Target, a diguanylate cyclase from an unclassified Acinetobacter (possibly one domain of the protein): MHERLKAKIAVAFIDIDCFKLYNDHYGHLEGDTALRLVAQKISSFFSRDSDIVARYGGEEFVIVSSLQNDAPPFIERAEKMRQAIYDLAIKHEKSKVSECVTVSLGVCTGVPPARSTPSLFTRKADAAMYQAKHLGGNNTVHTEF

Starting design, a 63-residue minibinder: QPRRDINQKRISVELANGDRLEVEAFYSPGMSEATVRELLMLAMPGPAPRVDLRLARERAARQ

Predicted structure:
């Protein structure tokens, strides 16, 4: 009997640090430009057939990835992506985190339960993102399920 | 370098509480929209964790 395929996955929640302050200071057109640049950068690091990137809620992104072939490791890709967004050097004069636009990430990796507790897996990723922001932003917090 | 084919589409995702969330999804053409919607539905934050965090922030802000 085949067990349920126990595919390891990653869920990452990503939020643009101080983005409401960005829009308040620079306006929505500049905000839309920054969102596009951030989305493009995220997509460039997560463009495999095993990756899904979605933007929701204005300045929030989620990544869902299958980790069957996790090379380079997902967390290393996520860290390089976070650094690459910082390296875009998009000025953010009102940020409480940095001199430029940054993101904070919460990552949960593991084999999701075979049954109906996807909310626990996503709750872990969301809590990790909250912790990344609590630790000062421009930061990744990784937890295993 | 060949042109990268990545679907960029707005997808409606139904959350466990029945709310609908509109997302802008980026995914490989080899993946069906139905599969993407299903995986996003599993990955999207549920209302319970965010409701709890929102209530905690509101209570802290009052104090």
């Amino acid at each position: 009997m085949h067990e349920r395929l126990k595919a390891k996955i990653a869920v990452a929640f990503i939020d643009i640090d101080c983005f409401k302050l960005y829009n308040d200071h620079y306006g929505h057109l500049e905000g839309d430009t920054a969102l596009r640049l951030v989305a493009q950068k995220i997509s460039s690091f997560f463009s495999r057939d095993s990756d899904i990137v979605a933007r929701y809620g204005g300045e929030e992104f989620v990544i869902v990835s299958s980790l069957q072939n996790d090379a380079p490791p997902f967390i290393e890709r996520a860290e390089k992506m976070r650094q690459a967004i910082y390296d875009l050097a998009i000025k953010h004069e009102k940020s409480k985190v940095s001199e430029c636009v940054t993101v904070s990430l919460g990552v949960c990796t593991g084999v999701p339960p075979a049954r109906s507790t996807p909310s626990l897996f996503t709750r872990k990723a969301d809590a990790a993102m909250y912790q990344a922001k609590h630790l000062g932003g421009n930061n990744t917090v990784h937890t295993e399920f | 370098q060949p042109r990268r084919d990545i679907n960029q589409k707005r997808i409606s995702v139904e959350l466990a509480n029945g709310d609908r969330l509109e997302v802008e999804a980026f995914y490989s053409p080899g993946m069906s929209e139905a599969t993407v919607r299903e995986l996003l539905m599993l990955a999207m934050p549920g209302p319970a964790p965010r409701v709890d965090l929102r209530l905690a922030r509101e209570r802290a802000a009052r104090q």

The site centered on target strand residues Ile52 to Arg55, together with Tyr56, Val11, Phe13 and nearby loops and helices. The binder's second strand paired with the target through backbone hydrogen bonds, while its helix lay across hydrophobic side chains and reached target Glu60 and Asp126. All structures and effects on binding were computed by a predictive model rather than measured. Each variant was made from, and compared with, the best design up to that point, termed the reference.

## Variant 1: F26N

F26N, in the binder's second strand, was disfavored by the calculation. Phe26 had rested against target Val53 and shared a backbone hydrogen bond with it, whereas the variant could not be placed reliably on the target. A small polar amide probably could not replace the ring's hydrophobic surface.

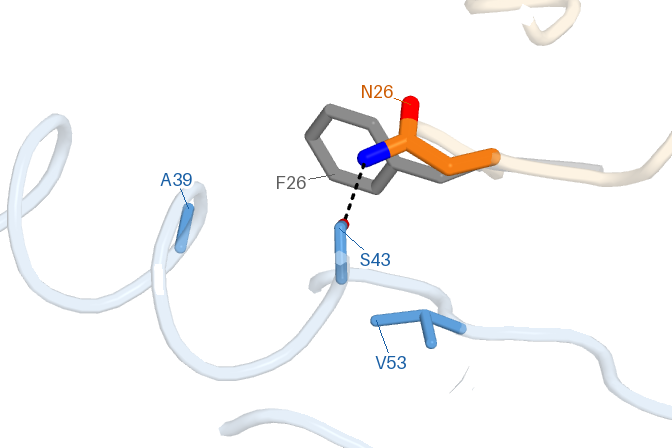
F26N, with the old side chain in gray, the new one in orange, and target Ala39, Ser43 and Val53 in blue. Each close-up shows one of several predicted models, with close polar atoms joined by dashes; only those that persist from model to model count as bonds in the text.

## Variant 2: M44R

The helix substitution M44R was predicted to be harmful. Met44 had contacted target Tyr56, and with arginine no dependable binding arrangement emerged. One plausible cause was the cost of bringing a charge into a largely nonpolar part of the interface.

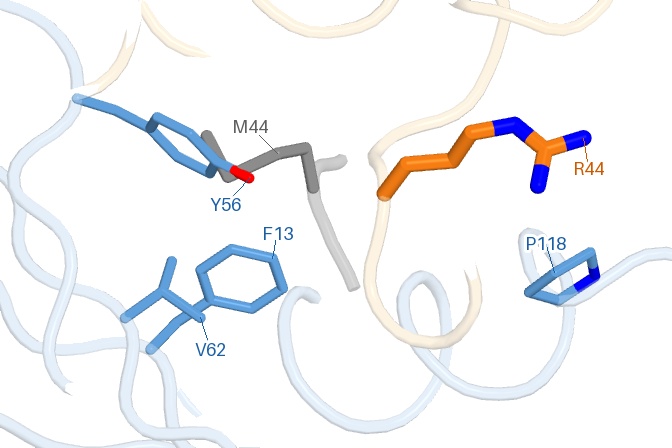
M44R with target Phe13, Tyr56, Val62 and Pro118.

## Variant 3: E24R

E24R, in the second strand, came out behind in the prediction, leaving the starting design as the reference. Glu24 had held target Arg55 through both a backbone hydrogen bond and a salt bridge. The variant's placement was uncertain, so repulsion between the two arginines could only be inferred.

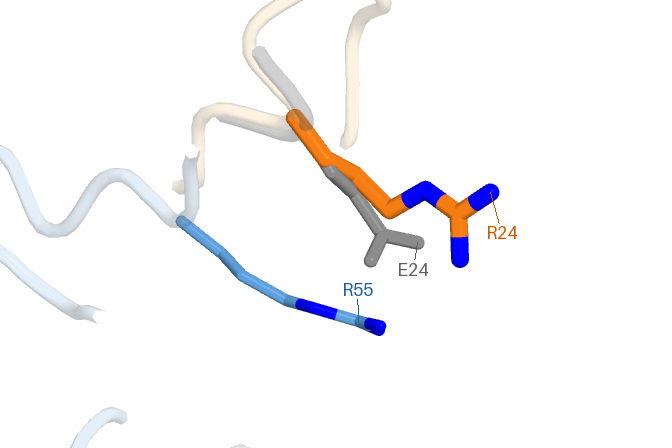
E24R beside target Arg55.

## Variant 4: P49E

The predicted effect of P49E, in the helix, was positive, and the variant became the reference. Neither Pro49 nor Glu49 touched the target consistently, but the binder shifted. Binder Tyr27 gained contact with target Ile52, and binder Leu42 with target Val64, while binder Met31 moved from target Ile52 to Asp49. Binder Leu21 and Val36 lost their contacts with target Tyr56 and Ile52, respectively.

No direct contact at position 49 explained the gain. Proline cannot donate a backbone hydrogen bond, so its removal may have let the helix settle differently.

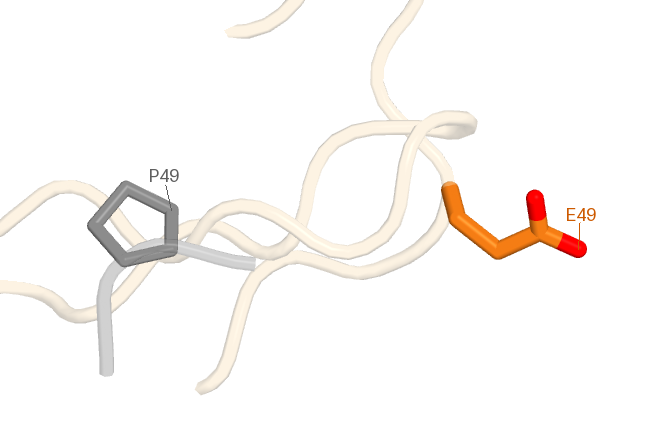
P49E, with the old binder superimposed on the new pose and no target residue near enough to draw.

## Variant 5: E24R

Made in the reference carrying Glu49, E24R gave a poorer predicted binder. Arg24 kept the backbone hydrogen bond to target Arg55, but the glutamate's packing and salt bridge gave way to two neighboring positive charges. A new contact between binder Pro45 and target Tyr56 did not compensate. Because the backbone pairing survived, the penalty probably came from the side chain.

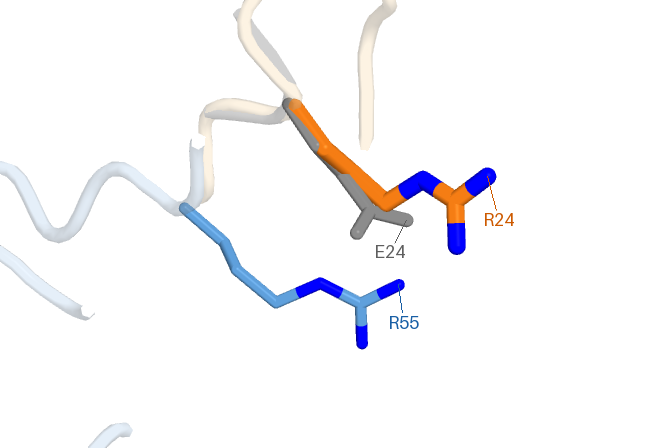
E24R in the Glu49 background, with target Arg55.

## Variant 6: E24K

E24K, at the same strand position, was disfavored. Lys24 likewise preserved the backbone hydrogen bond while replacing the salt bridge with a positive charge near target Arg55. Binder Met31 and Val36 took over from Tyr27 against target Ile52, and binder Leu42 lost target Val64. The agreement between lysine and arginine pointed to charge, more than shape, as the problem.

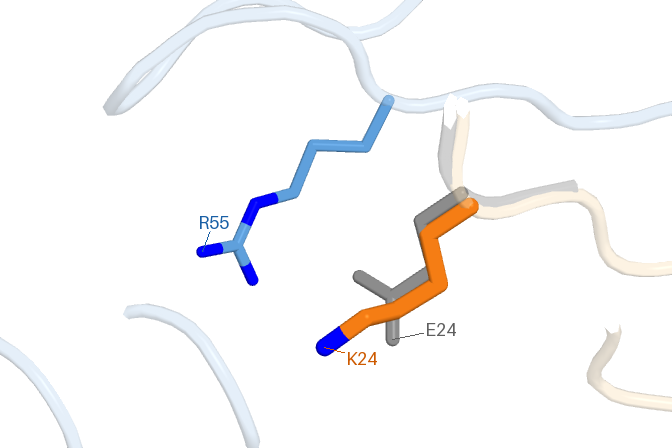
E24K next to target Arg55.

## Variant 7: L40P

L40P, in the helix, was predicted to be very harmful. Leu40 had lain against target Ile52, and no reliable complex was obtained with proline. The substitution probably both removed hydrophobic packing and distorted the helix, although these effects could not be separated.

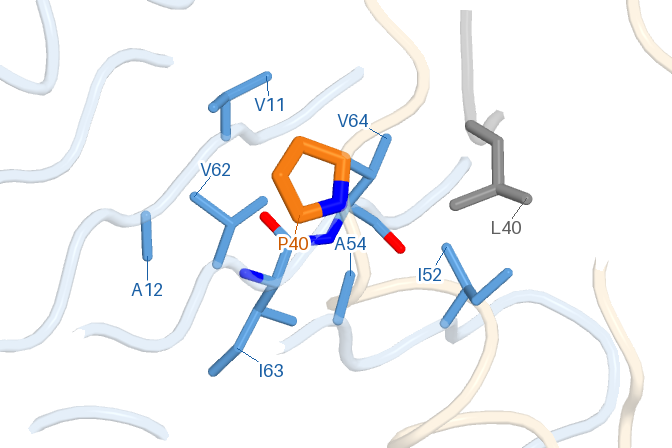
L40P superimposed on the earlier design's pose, with target residues including Val11, Ile52, Ala54, Val62 and Val64.

## Variant 8: P47I

The helix substitution P47I came out far ahead in the prediction and was carried forward with P49E. Pro47 had made no persistent contact, whereas Ile47 packed against target Tyr56. Binder Met31 and Val36 also regained target Ile52, and binder Pro45 met target Ser119.

A branched hydrocarbon side chain suits the surface of an aromatic ring, and replacing proline may also have made the helix more regular. Either effect, or both, could have produced the large gain.

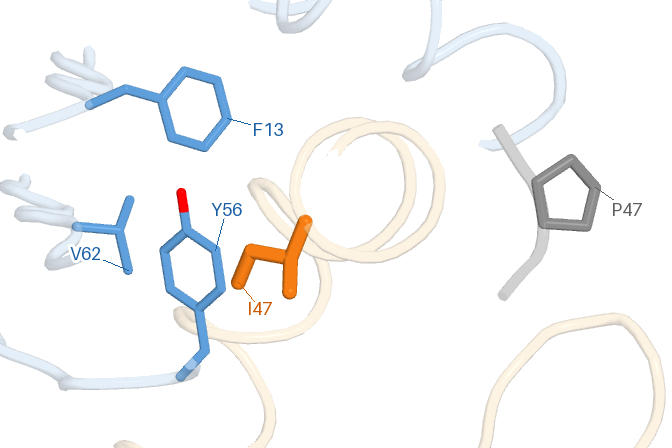
P47I with target Phe13, Tyr56 and Val62, the old binder superimposed on the new pose.

## Variant 9: F26Y

F26Y, in the second strand, was predicted to be harmless but offered no advantage and was not kept. Tyr26 retained the packing and backbone hydrogen bond with target Val53, and touched target Ser43 in place of Ala39. In contrast to asparagine, tyrosine preserved the aromatic ring, which appeared to be sufficient.

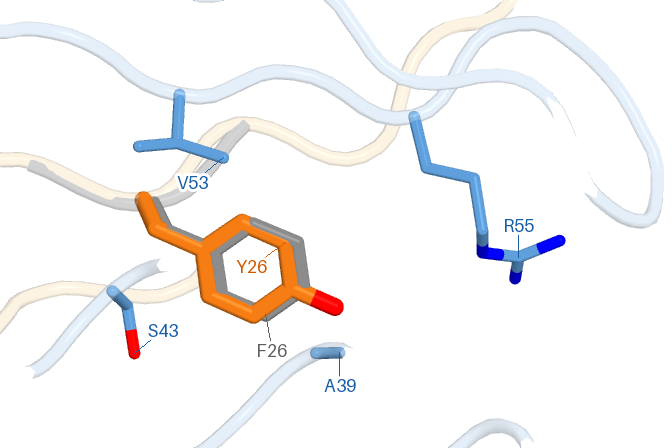
F26Y with target Ala39, Ser43, Val53 and Arg55.

## Variant 10: L53R

L53R, in the binder's helix, was favored by the calculation and joined P47I and P49E in the reference. Leu53 had lacked a regular partner, but Arg53 formed a salt bridge with target Asp126. Its binder neighbor Arg54 also gained packing against target Glu60. The long, positive side chain probably helped by reaching an acidic part of the site that leucine could not use.

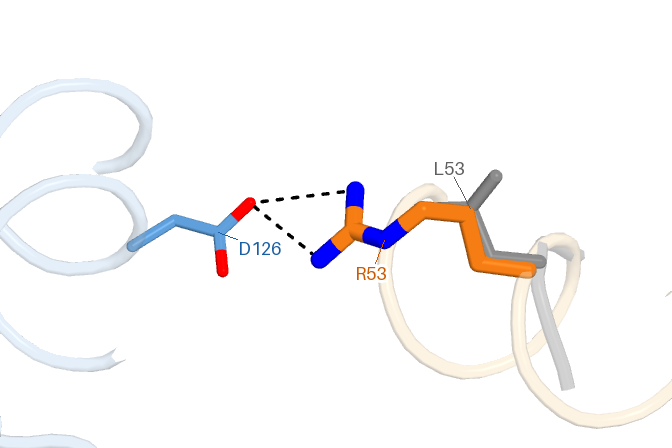
L53R with target Asp126.

## Variant 11: P2L

P2L, in the binder's N-terminal loop, left the prediction essentially unchanged and was not adopted. Neither proline nor leucine engaged the target consistently, so the added hydrophobic surface apparently had nothing to pack against there.

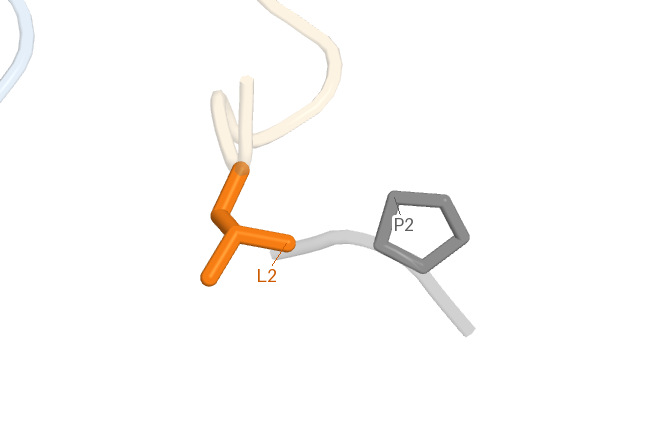
P2L, with the old binder overlaid on the new pose and no target residue within drawing range.

## Variant 12: R3M

The predicted effect of R3M, in the same loop, was neutral, and the reference stood. Position 3 had no lasting target contact before or after the substitution, suggesting that its charge contributed little to the interface.

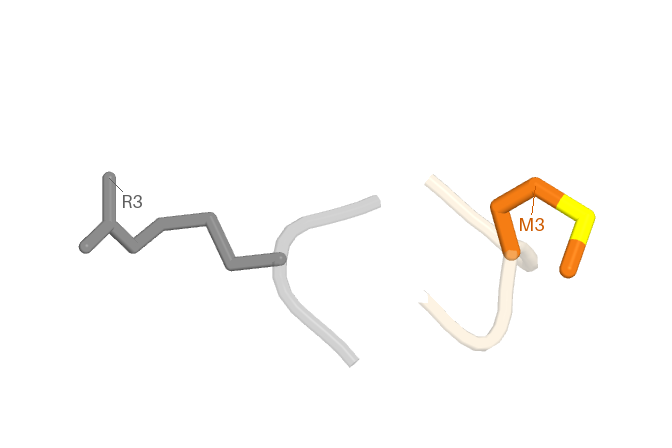
R3M, with the old binder aligned to the new pose and no target residue close enough to show.

## Variant 13: L42F

L42F, in the helix, came out about level with the reference and was not retained. Leu42 had touched target Ile9 and Val64, whereas Phe42 reached Ile9, Val11, Pro112, Pro118 and Phe121. Binder Tyr27 and Ile47 also gained contacts with target Ile52 and Val62, respectively. This hydrophobic patch accommodated a ring, yet broader contact did not improve predicted binding, for reasons the contacts did not reveal.

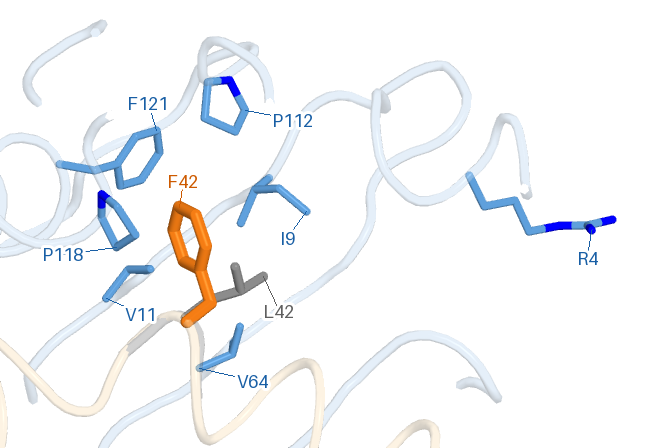
L42F among target residues including Ile9, Val11, Val64, Pro112, Pro118 and Phe121.

## Variant 14: F26Y

In the reference carrying Arg53, F26Y was neither favored nor disfavored, and phenylalanine was kept. Tyr26 maintained the packing against target Ala39 and Val53 and the backbone hydrogen bond to Val53, while adding contact with Ser43. The hydroxyl group again seemed to be tolerated without benefit.

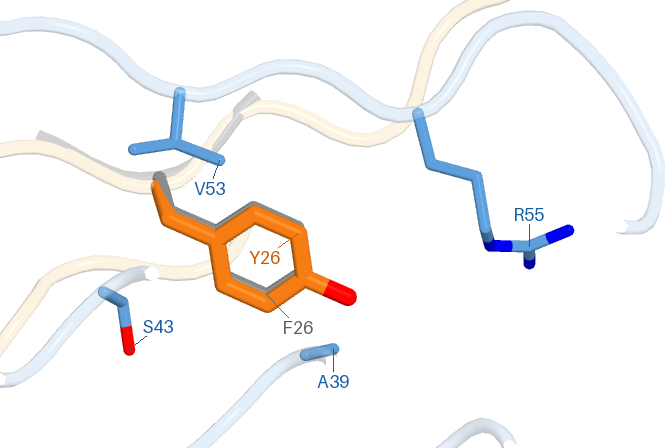
F26Y in the Arg53 background, with target Ala39, Ser43, Val53 and Arg55.

## Variant 15: E38R

The helix substitution E38R made no appreciable difference to predicted binding and was not carried forward. Neither residue had a steady partner on the target. This probably explained why a charge reversal that was penalized at binder position 24 was tolerated here.

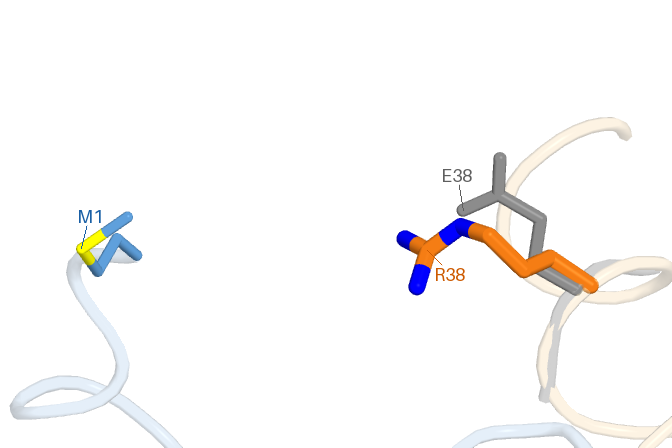
E38R with target Met1.

## Variant 16: A43M

A43M, in the helix, gave a much poorer predicted binder. Ala43 had only grazed target Val11, Phe13, Val62, Val64 and Thr122. Met43 packed against Val11, Val64 and Pro118, but binder Leu42, Pro45 and Glu49 lost their respective contacts with target Ile9, Ser119 and Arg123.

The light contacts around alanine probably marked a close fit with little spare room. Methionine suited the nonpolar surroundings chemically, but its bulk may have pushed the helix away.

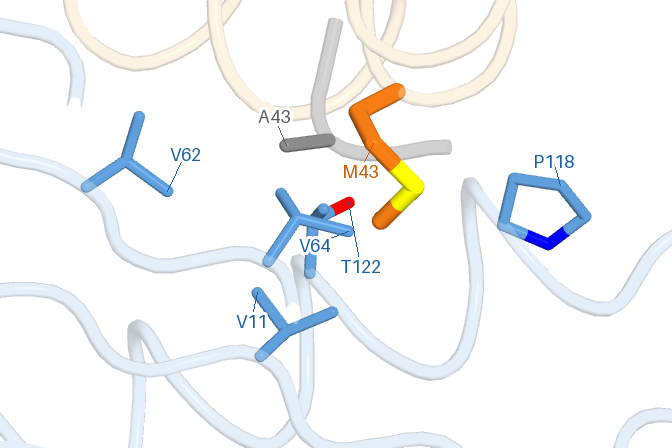
A43M with target Val11, Val62, Val64, Pro118 and Thr122.

## Variant 17: F26I

The predicted effect of F26I, in the second strand, was negative. Ile26 kept the backbone hydrogen bond to target Val53 but lost the ring's packing against Ala39 and Val53, and binder Ile6 lost contact with target Ser47. Taken with the asparagine and tyrosine variants, this suggested that hydrophobicity alone was insufficient and that the reach and flat shape of an aromatic ring mattered.

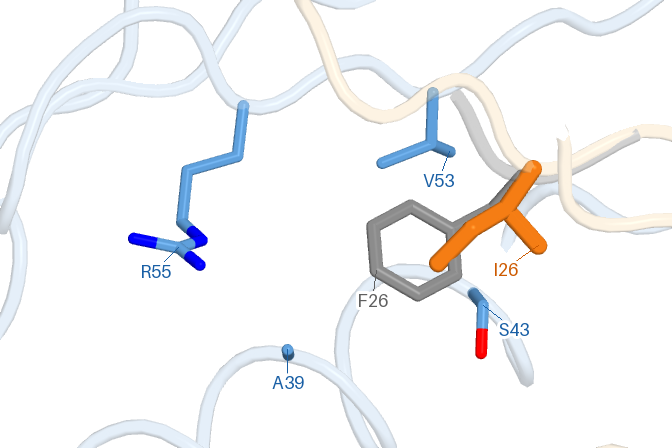
F26I with target Ala39, Ser43, Val53 and Arg55.

## Final design and preferences of the site

The best design combined P47I, P49E and L53R and came out far ahead of the starting design, with a confidently predicted interface.

Final sequence: QPRRDINQKRISVELANGDRLEVEAFYSPGMSEATVRELLMLAMPGIAERVDRRLARERAARQ

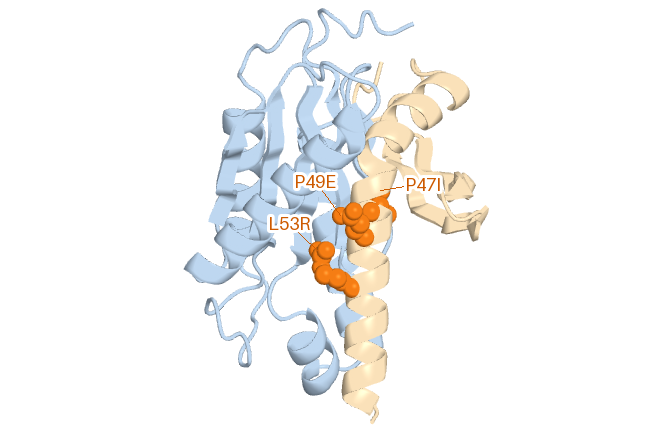
The final complex, with the target in pale blue, the binder in pale orange and the side chains introduced by P47I, P49E and L53R as orange spheres.

Along the binder's second strand, the predictions favored backbone pairing with target Val53 and Arg55, supported by glutamate at position 24 and an aromatic ring, either phenylalanine or tyrosine, at position 26.

Along the helix, they favored a hydrophobic face. Binder Val36, Leu39 and Leu40 covered target Ile52, position 42 accepted leucine or phenylalanine, and Ile47 lay against target Tyr56. Alanine was preferred to methionine at position 43, and methionine to arginine at position 44. Farther along, the modelled interface became charged: binder Arg50 paired with target Asp15 and Asp126, Arg53 with target Asp126, and Arg54 with target Glu60, although only Arg53 was tested by substitution. Binder Glu49 formed a salt bridge with target Arg123 in the final complex, despite also lying near the like-charged Asp126.

Substitutions at binder positions 2, 3 and 38 made little difference. The predictions favored avoiding a positive charge at position 24 or 44, loss of the ring at position 26, added bulk at position 43, and proline at helix positions 40, 47 and 49.